# Refining a nanobody against ribonuclease VapC

The target is the bacterial ribonuclease VapC.

Target sequence: MSRIFWDTNLFIYLIEEYGELSERVVALRRRMLSRNDQLYTSALTLGEVLVKPTELGREALRREYEAAISAGAIVIPFDVDAARIYAGIRRNREIRPPDAIQLACAVRARVDLFITNDDRLSEKTIPGIQFVTSLGKSFL

Starting nanobody, numbered sequentially along the chain: QVQLQESGGGLVQAGGSLRLSCAASGSSEIFPHMTWYRQAPGKQREWVATMAMDGTTNYASSVEGRFTLSRDNAKNTVYLQMNSLKPEDTAVYYCNLFVFQGDYWGQGTQVTVSS

Predicted structure:
Amino acid sequence: MSRIFWDTNLFIYLIEEYGELSERVVALRRRMLSRNDQLYTSALTLGEVLVKPTELGREALRREYEAAISAGAIVIPFDVDAARIYAGIRRNREIRPPDAIQLACAVRARVDLFITNDDRLSEKTIPGIQFVTSLGKSFL
Amino acid sequence: QVQLQESGGGLVQAGGSLRLSCAASGSSEIFPHMTWYRQAPGKQREWVATMAMDGTTNYASSVEGRFTLSRDNAKNTVYLQMNSLKPEDTAVYYCNLFVFQGDYWGQGTQVTVSS
């Protein structure tokens, strides 16, 4: 039973259809449910997921995306405490601002595992997170 | 609690058609991320087709061009139209509703395609 943080693309792969990537995320979530793992993400993830339905003017779809994420995940705000953690993470200039926000929220929530589809991020060591891992490398 | 009920299976001649239905109850809205799987005797369950929340569909290569997903939000129902059926399509067909908070399955409906 673990606290597991997903970045934006994992939610997109589960909500929308991306073929094999969606199958991998579905399999991951099934394992998490069977183990009673807790799903975490940031408010930035929510904002990023809502961009597409907002641009398309699909208000009903936007509400469905928000409801699904809020019901299935604990959404961590980027608050002042996360901002202080962010500043520490950004000492490594290779970690881009959106990724640093995600990681700061994950550290703030004391998650055990951060899962991303970005292989470059998956090999970095982040103080306060035991493992940062890639969807494509970890669970196939 | 969400409950799924499949219907529309049966016996059909090769080249024929069937329309499967999956009706969801116990929720105020359809969960549009619905998937059909099938399981032939002695084989593992295989993915057939998925409709995502935005209405996007994707199909296994073995059924693409022959099977079509659609939905009726007023009835909380997803349909699988199966055309040009082959004996290899013989299986129990299961609908699956998968969302972040749960994984729901129907009991299945038998499809038998005779040569």

All structures and binding effects described here are computed, not measured.

## 1. F100->L

Predicted binding is unchanged by F100->L in CDR3. The parent's phenylalanine lies against target F11, L14, I15, A68, I69 and G72. Leucine gives up I15, A68 and I69, picks up W6 and the side of R29, and keeps the backbone hydrogen bond to R29. The two hydrophobic side chains seem to trade contacts evenly, and the starting design remains the parent.

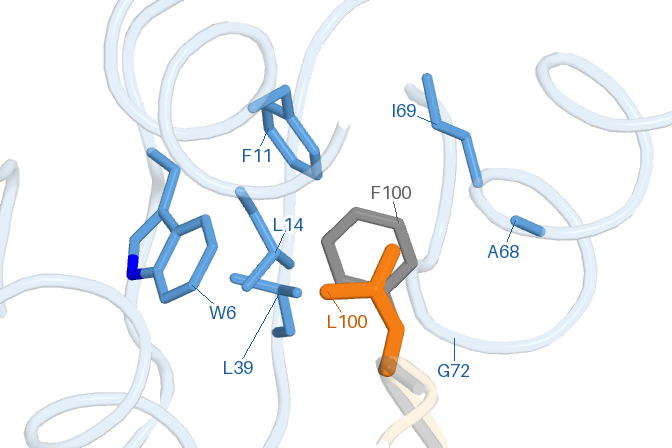
F100->L near target W6, F11 and L14, with the old side chain gray, the new one orange and target residues blue. The close-ups each come from a single predicted structure, whose polar contacts are dashed; some don't hold up in repeat predictions, and the text doesn't count them.

## 2. H33->L/D54->S

The design with H33->L/D54->S ranks better. In CDR1, histidine touches target L14 and V26 and hydrogen-bonds to the L14 backbone, whereas leucine keeps only a nonpolar contact with L14. In CDR2, aspartate sits near the negative charge of target E16. Serine removes that likely repulsion and forms hydrogen bonds with the backbone of I15 and E16. Binder W47 and T50 also reach target Y18, although several contacts with E17 are lost. Neither change can be credited alone, and both are carried forward.

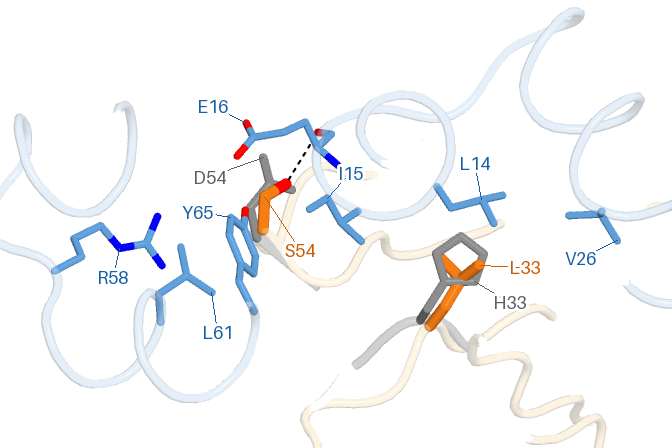
H33->L/D54->S with target L14, I15, E16 and V26.

## 3. L33->V/F98->Y

Together, L33->V/F98->Y are predicted to diminish binding. The shorter valine in CDR1 only grazes target L14. In CDR3, tyrosine keeps phenylalanine's contacts with target L14 and R29 but loses V26, and its hydroxyl finds no hydrogen bond on the target. Either change could loosen the cover over this nonpolar patch, and both are dropped.

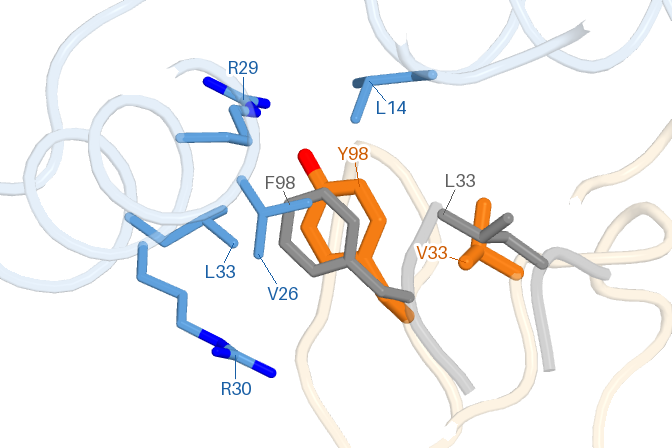
L33->V/F98->Y beside target L14, V26 and R29.

## 4. L33->W

The calculation disfavors L33->W. Tryptophan extends beyond target L14 to E17, S22 and V26, but binder W47 and T50 lose target Y18, and S54 trades its hydrogen bond to the E16 backbone for one to I15. The large ring may gain its reach by displacing its neighbors, so leucine stays.

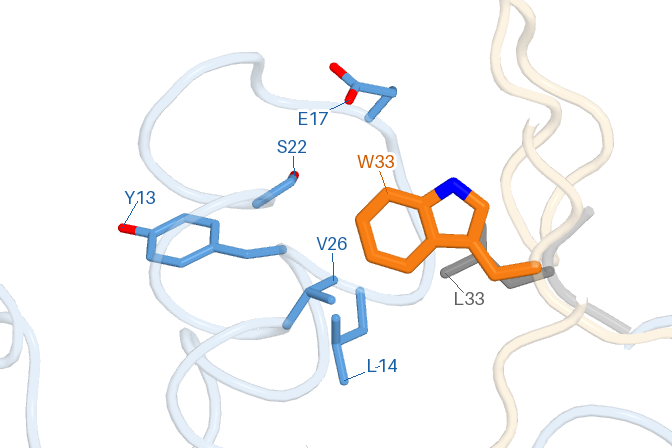
L33->W among target L14, E17, S22 and V26.

## 5. M53->W

M53->W in CDR2 is predicted to destabilize the complex. Methionine rests against target I15, E64, Y65 and A68, and its backbone hydrogen-bonds to that of I15. Tryptophan loses that bond and the E64 contact, while binder F100 also slips off I15. A rigid, bulky ring probably keeps the loop from seating as closely. The parent keeps methionine.

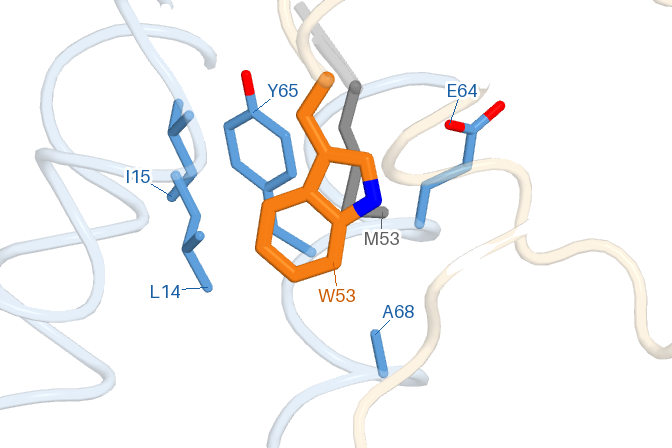
M53->W next to target I15, E64, Y65 and A68.

## 6. F100->L

Predicted binding is improved by F100->L, now made in a parent carrying L33 and S54. Leucine releases target L14, I15, A68 and I69, retains W6, F11 and G72, and newly reaches L39. The backbone hydrogen bond to R29 survives, and binder A52, T56 and N58 engage target E17.

The branched side chain may fit better toward W6 and L39, which lie in the target's strands. The same change makes no difference in design 1, so its value appears to depend on the rest of the binder. This design becomes the parent.

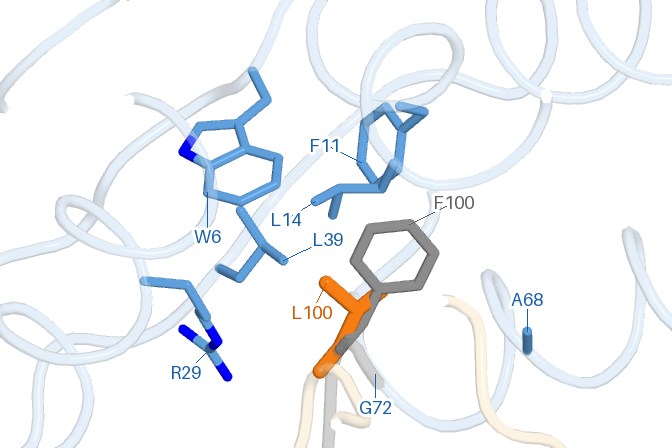
F100->L with target W6, F11, L39 and G72.

## 7. P32->A/A52->L

The pair P32->A/A52->L ranks worse. In CDR1, alanine reaches target L14, where proline has no lasting contact. In CDR2, the parent's alanine touches only target E17, while leucine spreads across I15, E16, E17 and Y18. However, binder M53 loses its backbone hydrogen bond to I15, and T56 and N58 let go of E17. Crowding at position 52 is a plausible cause, though the pair does not isolate it. Neither change is kept.

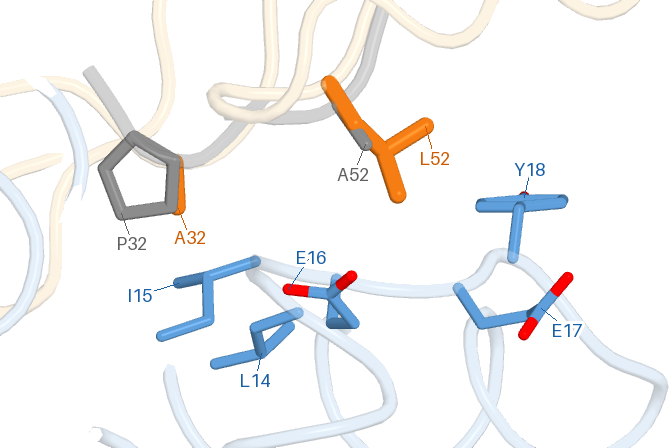
P32->A/A52->L along target L14, I15, E16, E17 and Y18.

## 8. G102->M

With G102->M in CDR3, predicted binding is reduced. Glycine just brushes the target's L33, and methionine finds no consistent partner, while binder T56 and N58 lose target E17. The local contacts explain little, but the loop may rely on glycine's backbone freedom. Glycine stays.

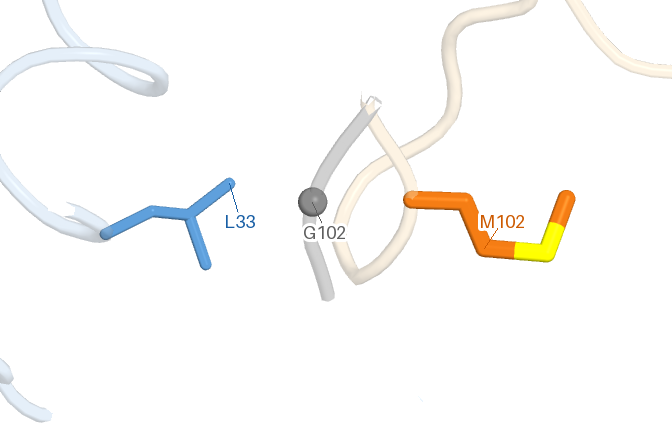
G102->M near the target's L33.

## 9. F98->Y/Q101->K

F98->Y/Q101->K is strongly disfavored by the calculation. Tyrosine preserves the contacts with target L14, V26 and R29. Lysine, like the glutamine it replaces, only skims target R29, L33 and A71, and it no longer reaches G72. Farther away, binder L33, W47 and T50 all lose target Y18.

A positive charge near R29 could be costly, as could a hydroxyl against a nonpolar patch. F98->Y appears here and in design 3 only with a second change, so its own effect is unresolved. The parent stands.

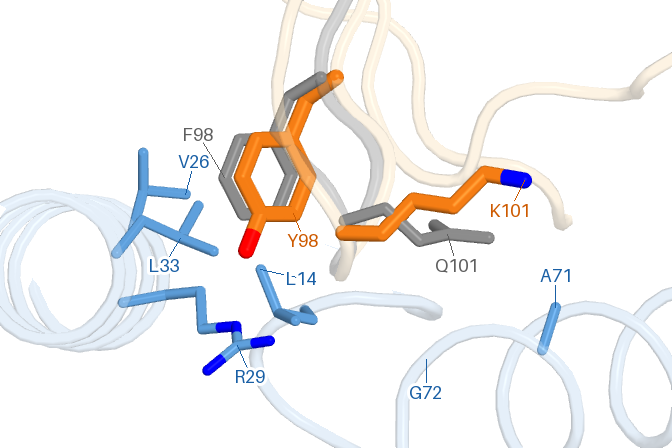
F98->Y/Q101->K with target L14, V26, R29, L33 and A71.

## 10. P32->V

P32->V is predicted to boost binding. Proline has no persistent contact with VapC, whereas valine settles against target L14 and I15. This added hydrophobic contact apparently outweighs the loss of a hydrogen bond between binder N96 and target R30. Valine is carried forward.

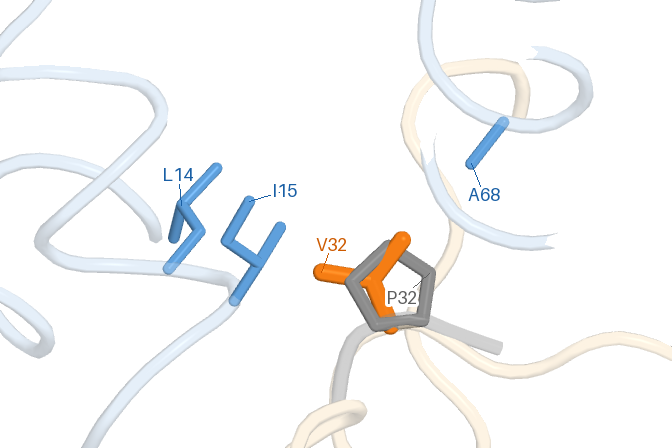
P32->V beside target L14, I15 and A68.

## 11. L100->P

Predicted binding is greatly reduced by L100->P. Proline keeps the backbone hydrogen bond to target R29 but exchanges W6, F11, L39 and G72 for A68 and A71. Binder L33, W47 and T50 also lose target Y18. The short ring likely leaves the hydrophobic pocket unfilled and constrains CDR3, and the hydrogen bond alone does not compensate. Leucine is retained.

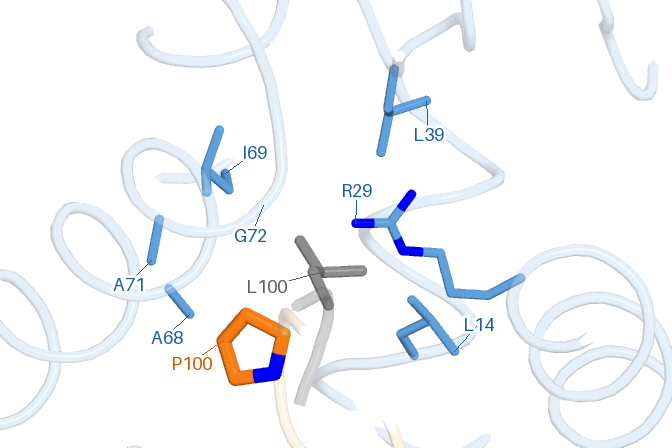
L100->P with target R29, L39, A68, A71 and G72.

## 12. V32->F

V32->F leaves predicted binding essentially unchanged. Phenylalanine keeps target L14 and I15 and adds A68 and I69. At the same time, binder M53 loses I15 and E64, and L100 loses F11. The ring seems to compete with its neighbors for the same surface, so gains and losses cancel. Valine remains in the parent.

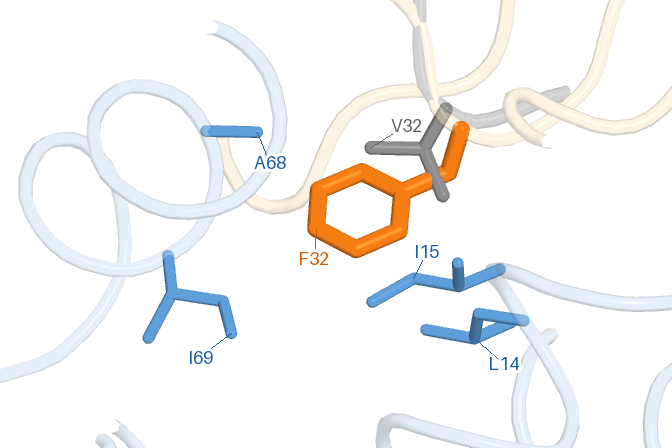
V32->F against target L14, I15, A68 and I69.

## 13. N58->D

The design carrying N58->D in CDR2 ranks worse. Asparagine hydrogen-bonds to target E17 and the backbone of Y18. Aspartate makes neither bond and has only a faint contact with Y18, while binder A52 and T56 also leave E17. The likely reason is that a hydrogen-bond donor has become a negative charge beside a glutamate. Asparagine stays.

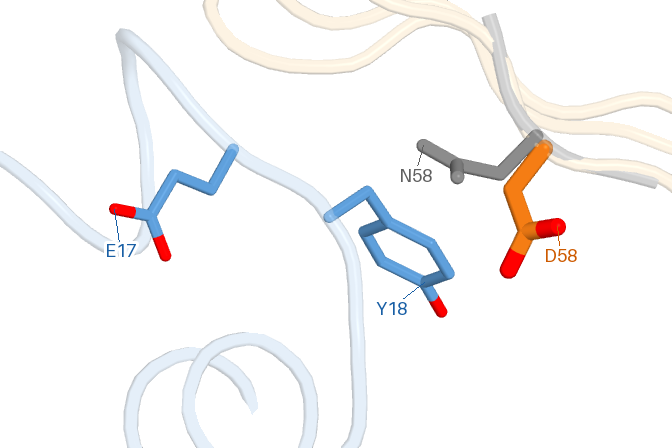
N58->D near target E17 and Y18.

## 14. L33->G

L33->G is predicted to weaken the complex. Leucine touches both target L14 and Y18 in this parent, and glycine holds neither. Binder A52, T56 and N58 lose target E17, while framework residues Y37 and W47 meet E23. Removing the side chain seems to let the binder shift, and the change is discarded.

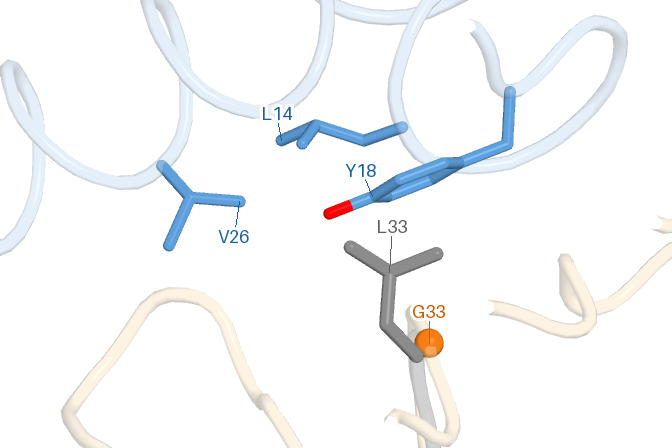
L33->G with target L14, Y18 and V26.

## 15. L33->F

L33->F is disfavored by the calculation. Phenylalanine keeps target L14 and Y18 and adds E17, S22 and V26, but binder M53 loses both its side-chain contact and its backbone hydrogen bond with I15. As with tryptophan, a wider footprint comes with losses elsewhere. Given the result for glycine too, a medium-sized side chain appears to fit best, and leucine is kept.

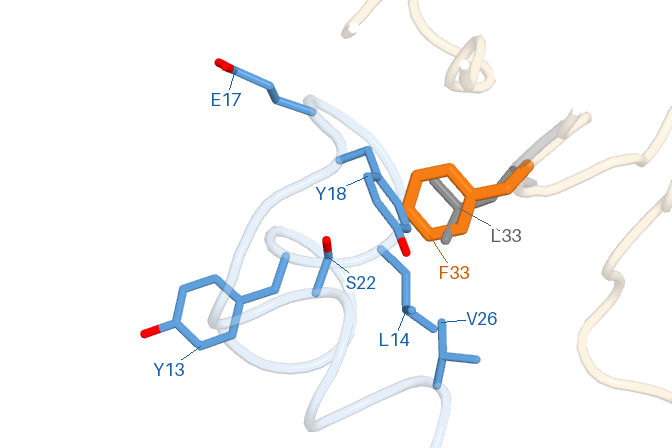
L33->F among target L14, E17, Y18, S22 and V26.

## 16. V32->I/M53->L

V32->I/M53->L is predicted to stabilize the complex. Isoleucine keeps valine's contacts with target L14 and I15 and extends to A68, which binder I30 now touches as well. Leucine gives up methionine's contact with A68 but preserves I15, E64, Y65 and the backbone hydrogen bond to I15. The two side chains may share this surface more comfortably, although their separate effects are unknown. Both changes are kept.

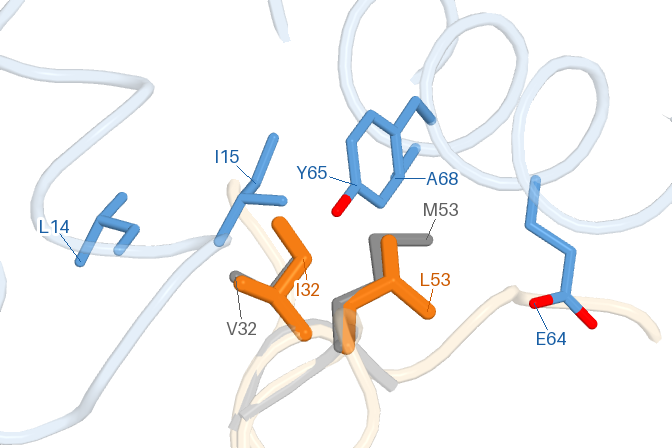
V32->I/M53->L with target L14, I15, E64, Y65 and A68.

## The final design

Design 16 is the best overall. It carries P32->I/H33->L/M53->L/D54->S/F100->L, ranks far better than the starting nanobody and has a confidently predicted interface.

Final sequence: QVQLQESGGGLVQAGGSLRLSCAASGSSEIFILMTWYRQAPGKQREWVATMALSGTTNYASSVEGRFTLSRDNAKNTVYLQMNSLKPEDTAVYYCNLFVLQGDYWGQGTQVTVSS

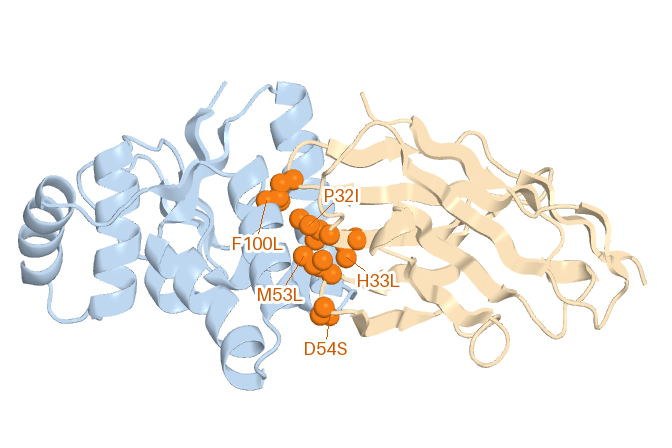
The final complex, with the target pale blue, the binder pale orange and the side chains that differ from the start as orange spheres.

## What VapC wants from a binder

The predictions favor medium-sized aliphatic side chains over the target's hydrophobic surface. Binder I32 covers target L14, I15 and A68, binder L33 bridges L14 and Y18, and binder L53 lies against I15, E64 and Y65. In CDR3, F98 covers target L14, V26 and R29, while L100 reaches toward W6, F11 and L39.

Beside the target's acidic E16 and E17, the calculation prefers neutral hydrogen-bonding residues, here binder S54, T56 and N58. The best model also has backbone hydrogen bonds from binder positions 53 and 54 to target I15, and contacts from W47 and T50 to target Y18. Salt bridges join binder R71 to target E64 and binder D103 to target R30, though no design tests them.

The predictions argue against large aromatic rings at binder position 33, tryptophan at 53, glycine at 33, proline at 100, methionine at 102 and aspartate at 58. Leucine at 52, tyrosine at 98 and lysine at 101 are suspect, but appear only in paired changes. Overall, the favored side chains fill their own space while leaving their neighbors' contacts largely intact.